Interviewer: What is the target?

Designer: The N-terminal MaoC-like dehydratase domain-containing protein from Virgibacillus dokdonensis, possibly just one domain of it. All structures and binding outcomes here are computed predictions, not measurements.

Interviewer: The target sequence is MRYRQQIKLTNAWIKRYAQSIGAPLQQKNNAFIAPSTMPTIFWQCFPNPPLHNCVVIHGSQQFIYSKPLVSGMVLDCELTLVKRKKLDTYTFFVFELTCKYNNCICVVSTITLKQVGVSTEVKSNK

The starting nanobody, numbered sequentially, is QVQLQESGGGLVQAGGSLRLSCAASEHTSSIDKVGWFRQAPGKEREFVAAIVEFAELTYYADSVKGRFTISRDNAKRTQYLQMSSLKPEDTAVYYCAAWVWDYSSGIYVFNGYWGQGTQVTVSS

Where is the site?

Designer: It spans the target's helical residues around W13, R16 and Q44, the loop containing F46 and P47, and strand residues including Q5 and K8.

Interviewer: What does W to Y at position 101, in CDR3, do?

Designer: Predicted affinity decreases. Tryptophan packs against target Y17 and I41. Tyrosine keeps I41 and hydrogen-bonds to the target's T40 backbone, but loses Y17 as the pose shifts. The larger ring probably covers this surface better.

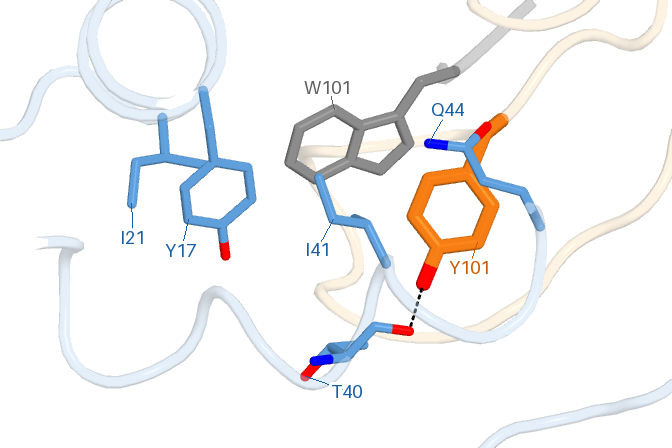
Y replacing W101 near target Y17, T40 and I41, with the old side chain gray, the new orange and target residues blue. Only one of the repeated predictions is pictured each time, with dashes for its possible hydrogen bonds; the description keeps to bonds found in a majority of the models.

Interviewer: And A to D at position 55 with Y to K at position 59, both in CDR2?

Designer: The calculation strongly disfavors the pair and finds no reliable pose. Originally, A55 touches target W13, while Y59 lies against target residues 45 to 47 and hydrogen-bonds to the backbone of Q44 and F46. Charges may suit neither spot, but their effects cannot be separated.

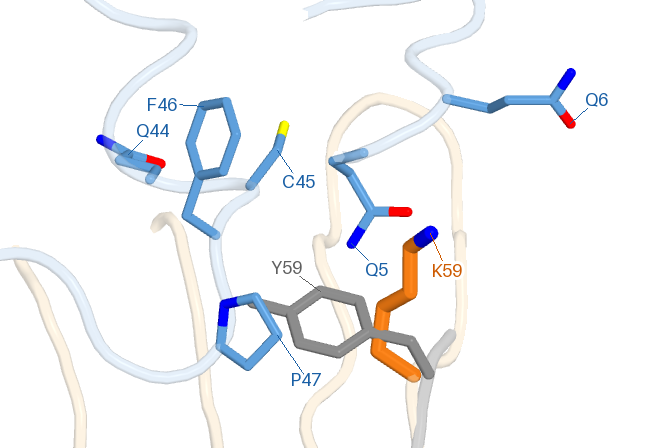
K replacing Y59, overlaid on the earlier pose beside target Q44 through P47.

Interviewer: What about N to D at position 111, in CDR3?

Designer: This mutant ranks higher and becomes the current lead. Neither side chain touches the target consistently. The pose shifts and binder framework R45 meets target H52, so the benefit may be indirect.

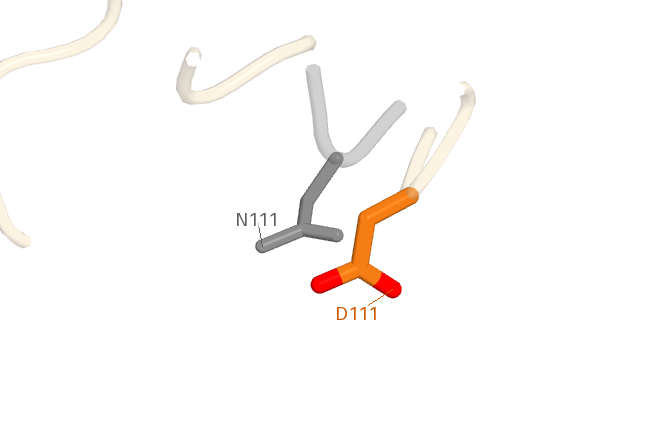
D replacing N111, with no target residue close enough to draw.

Interviewer: Next, V to L at position 52, in CDR2?

Designer: It is predicted to weaken binding greatly. Valine fits against target Q44 and C45; leucine keeps only C45, and binder Y59 loses both backbone hydrogen bonds. The longer side chain probably crowds a snug space.

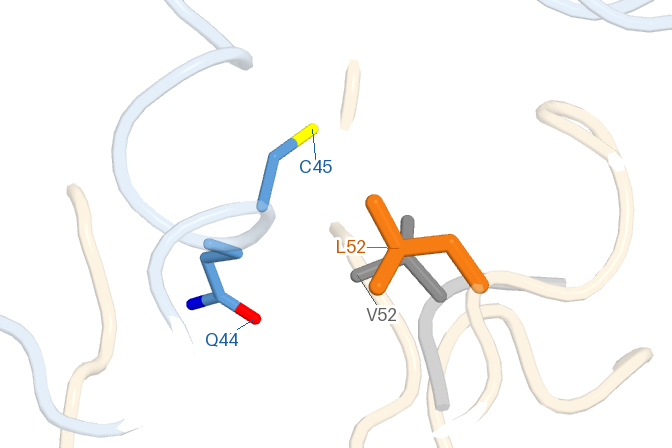
L replacing V52 beside target Q44 and C45.

Interviewer: How does F to L at position 110, in CDR3, fare?

Designer: It ranks about level, so the current lead stays. The starting phenylalanine touches target I41 and Q44, but with D111 present neither it nor leucine holds a lasting contact. The ring seems dispensable here.

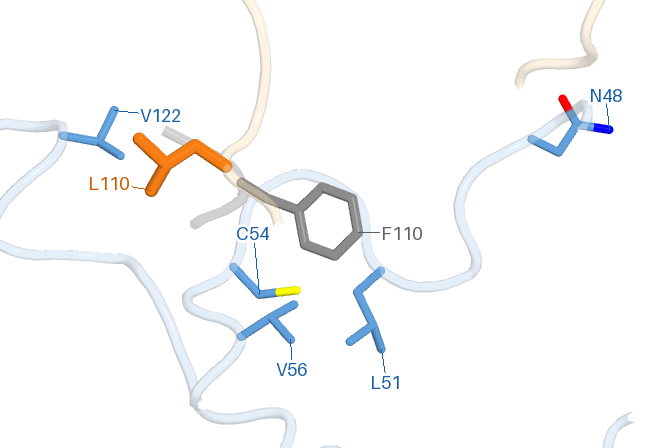
L replacing F110 near target N48, L51 and C54.

Interviewer: And W to H at position 99, in CDR3?

Designer: Predicted affinity decreases sharply. Tryptophan only grazes target N48. Histidine meets target Q44, but the pose moves, and binder K33 and F47 lose their packing on target Q44 and P47. The tryptophan may support the loop's shape.

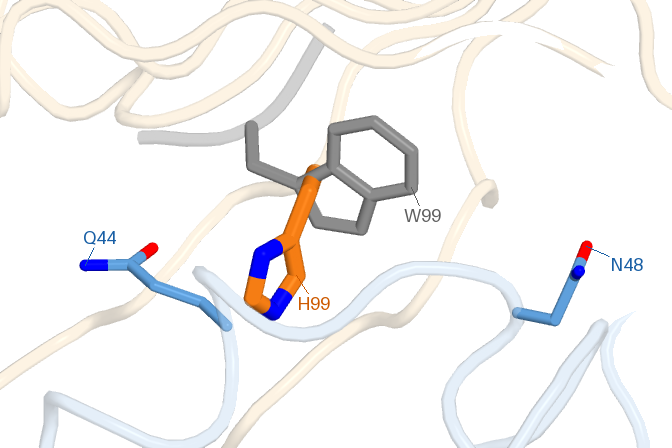
H replacing W99 near target Q44 and N48.

Interviewer: What of V to R at position 109 with F to S at position 110?

Designer: The mutant ranks far lower. Valine brushes target V56, and arginine merely brushes target Q44 and V55. Serine gains a hydrogen bond to the target's C54 backbone, but binder K33 and V52 stop packing against target Q44. Neither substitution can be blamed alone.

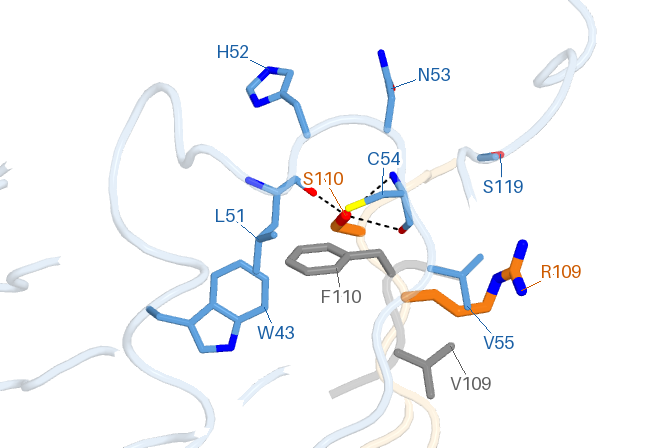
R replacing V109 and S replacing F110 near target W43, C54 and V55.

Interviewer: Then Y to Q at position 103, in CDR3?

Designer: It is heavily disfavored by the calculation. Tyrosine rests on target S20, whereas glutamine scarcely reaches target I21, and binder Y59 loses its hydrogen bond to target Q44. A broad ring probably steadies the binder on this helix.

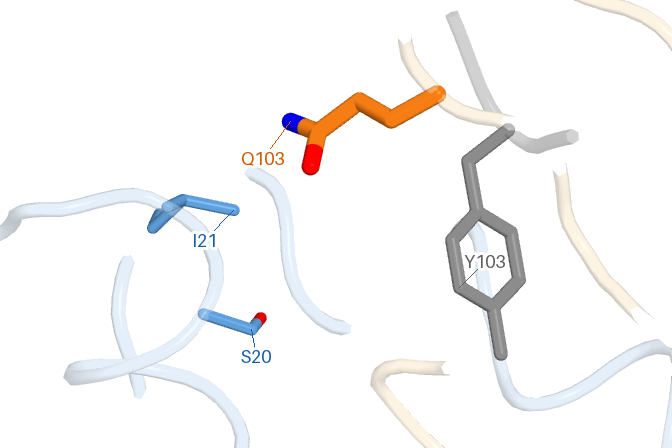
Q replacing Y103 near target S20 and I21, with the old binder overlaid on the new pose.

Interviewer: What if W to H at position 99 accompanies F to S at position 110?

Designer: Together they rank much lower, with no dependable pose to explain why. The original residues make little target contact. Histidine alone already fares badly, and serine does not rescue it.

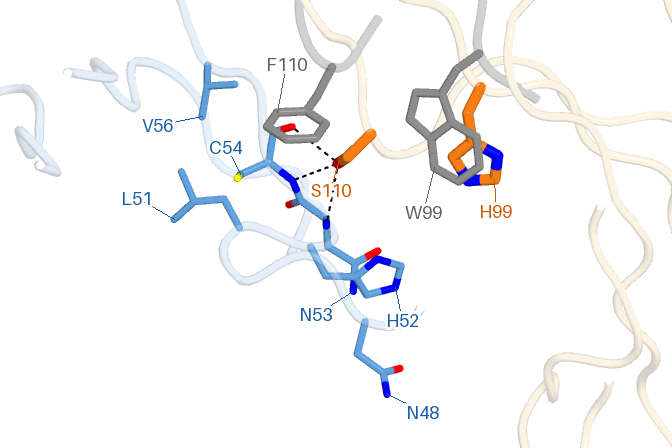
H replacing W99 and S replacing F110 near target N48, L51 and C54.

Interviewer: And W to F at position 101?

Designer: Predicted affinity decreases steeply. In the current lead, tryptophan touches target I41 and Q44; phenylalanine retains only I41, and binder K33 and F47 lose packing too. As with tyrosine, a single ring seems too small.

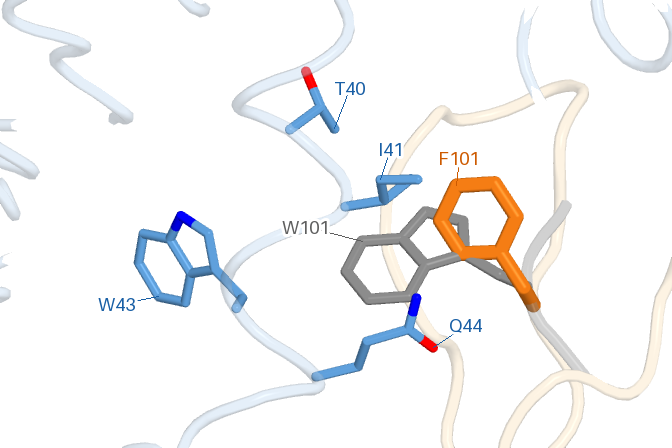
F replacing W101 near target I41 and Q44.

Interviewer: How about D to N at position 32, in CDR1?

Designer: The calculation strongly disfavors it. Aspartate forms a salt bridge with target R16, while asparagine only skims target Q44 in a shifted pose. Their shapes are similar, so the negative charge is probably what matters.

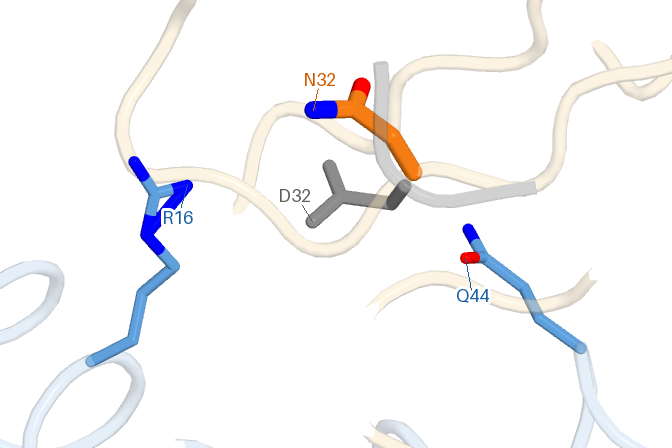
N replacing D32 near target R16 and Q44.

Interviewer: And S to I at position 30, in CDR1, with F to S at position 110?

Designer: The pair is predicted to strengthen binding and joins D111 in the current lead. S30 hardly touches target R16, but isoleucine packs against it and adds a backbone hydrogen bond. Position 110 has no stable contact either way. Arginine's hydrocarbon stretch plausibly suits isoleucine, though no mutant isolates that substitution.

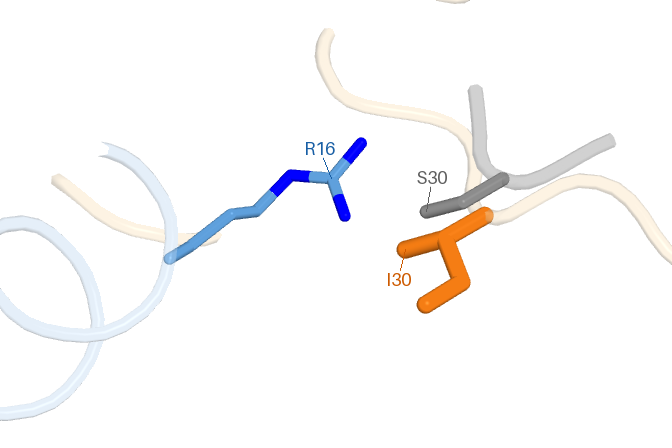
I replacing S30 beside target R16.

Interviewer: What does Y to W at position 59 do?

Designer: That mutant ranks far lower. Tryptophan still touches target C45 and P47, but loses the packing on F46 and both backbone hydrogen bonds. Tyrosine's hydroxyl and slimmer ring probably fit this loop better.

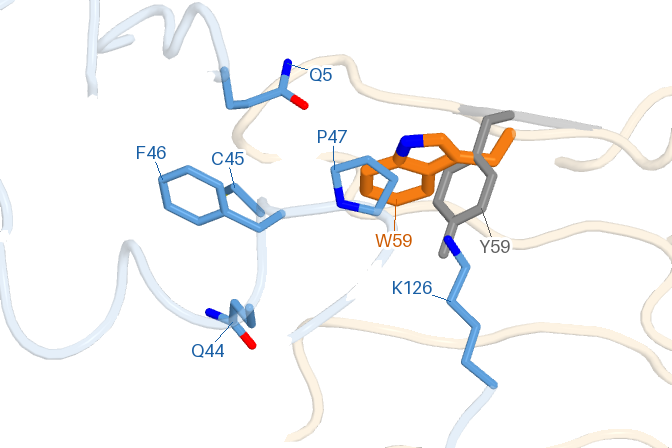
W replacing Y59 near target Q44 through P47, with the old binder overlaid on the new pose.

Interviewer: And V to E at position 100, in CDR3?

Designer: It is favored by the calculation and is carried into the current lead. Neither residue stays in touch with the target, so contacts do not explain the gain.

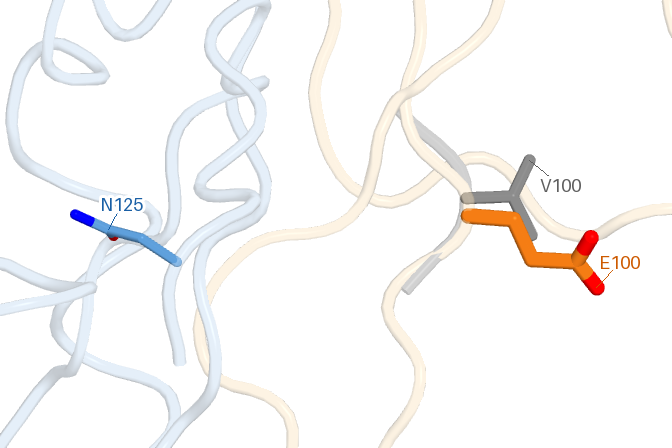
E replacing V100 near target N125.

Interviewer: What about D to S at position 32 with W to F at position 101?

Designer: The combination is predicted to weaken binding considerably. Serine trades the salt bridge with target R16 for a hydrogen bond to target Q44. Phenylalanine touches only target I41, where tryptophan now meets W43 and Q44. Either loss could contribute.

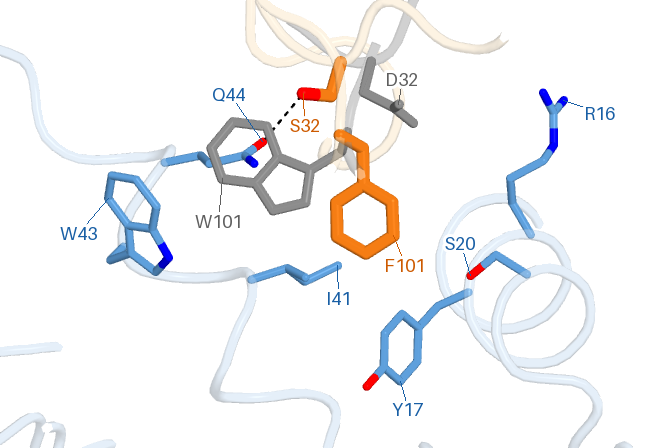
S replacing D32 and F replacing W101 near target R16, I41, W43 and Q44.

Interviewer: And D to H at position 32?

Designer: Predicted affinity decreases markedly. Histidine loses the salt bridge and just grazes target Q44, while binder I30 and Y103 stop packing against target R16. Again, that arginine seems to need an acidic partner.

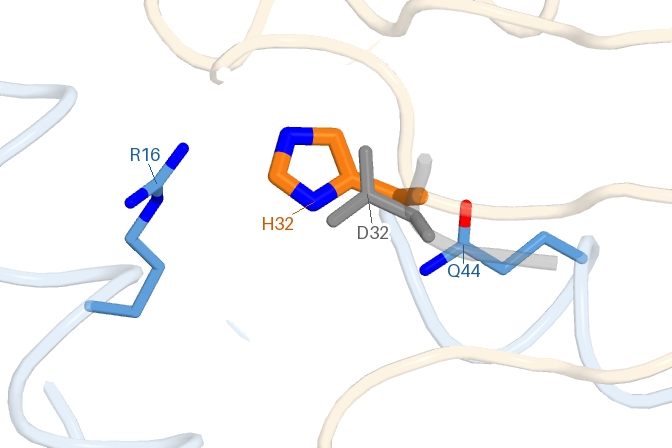
H replacing D32 near target R16 and Q44.

Interviewer: Which design is best overall?

Designer: The one carrying I30, E100, S110 and D111. It ranks far higher than the start, with a confidently predicted interface.

Its sequence is QVQLQESGGGLVQAGGSLRLSCAASEHTSIIDKVGWFRQAPGKEREFVAAIVEFAELTYYADSVKGRFTISRDNAKRTQYLQMSSLKPEDTAVYYCAAWEWDYSSGIYVSDGYWGQGTQVTVSS

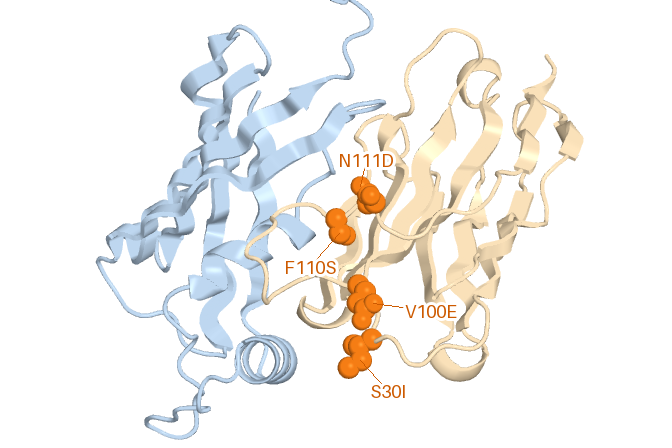
The final complex, target pale blue and binder pale orange, with substituted side chains as orange spheres.

Interviewer: What does this target want from a binder?

Designer: The predictions favor an acid at binder position 32 facing target R16, with I30, F54 and Y103 packed around that arginine. Along target residues 44 to 47, they favor compact valine at 52 and tyrosine at 59, which, like binder K33, hydrogen-bonds to the backbone. Binder E56 pairs with target K8, though it is untested.

In CDR3, they favor tryptophan at 101 against target W43 and Q44, tyrosine at 103, and tryptophan at 99 despite its scant contact. Acids at 100 and 111 help for unclear reasons, and 110 can be smaller. The calculation disfavors removing the charge at 32, enlarging 52 or 59, and shrinking the aromatics at 99, 101 or 103.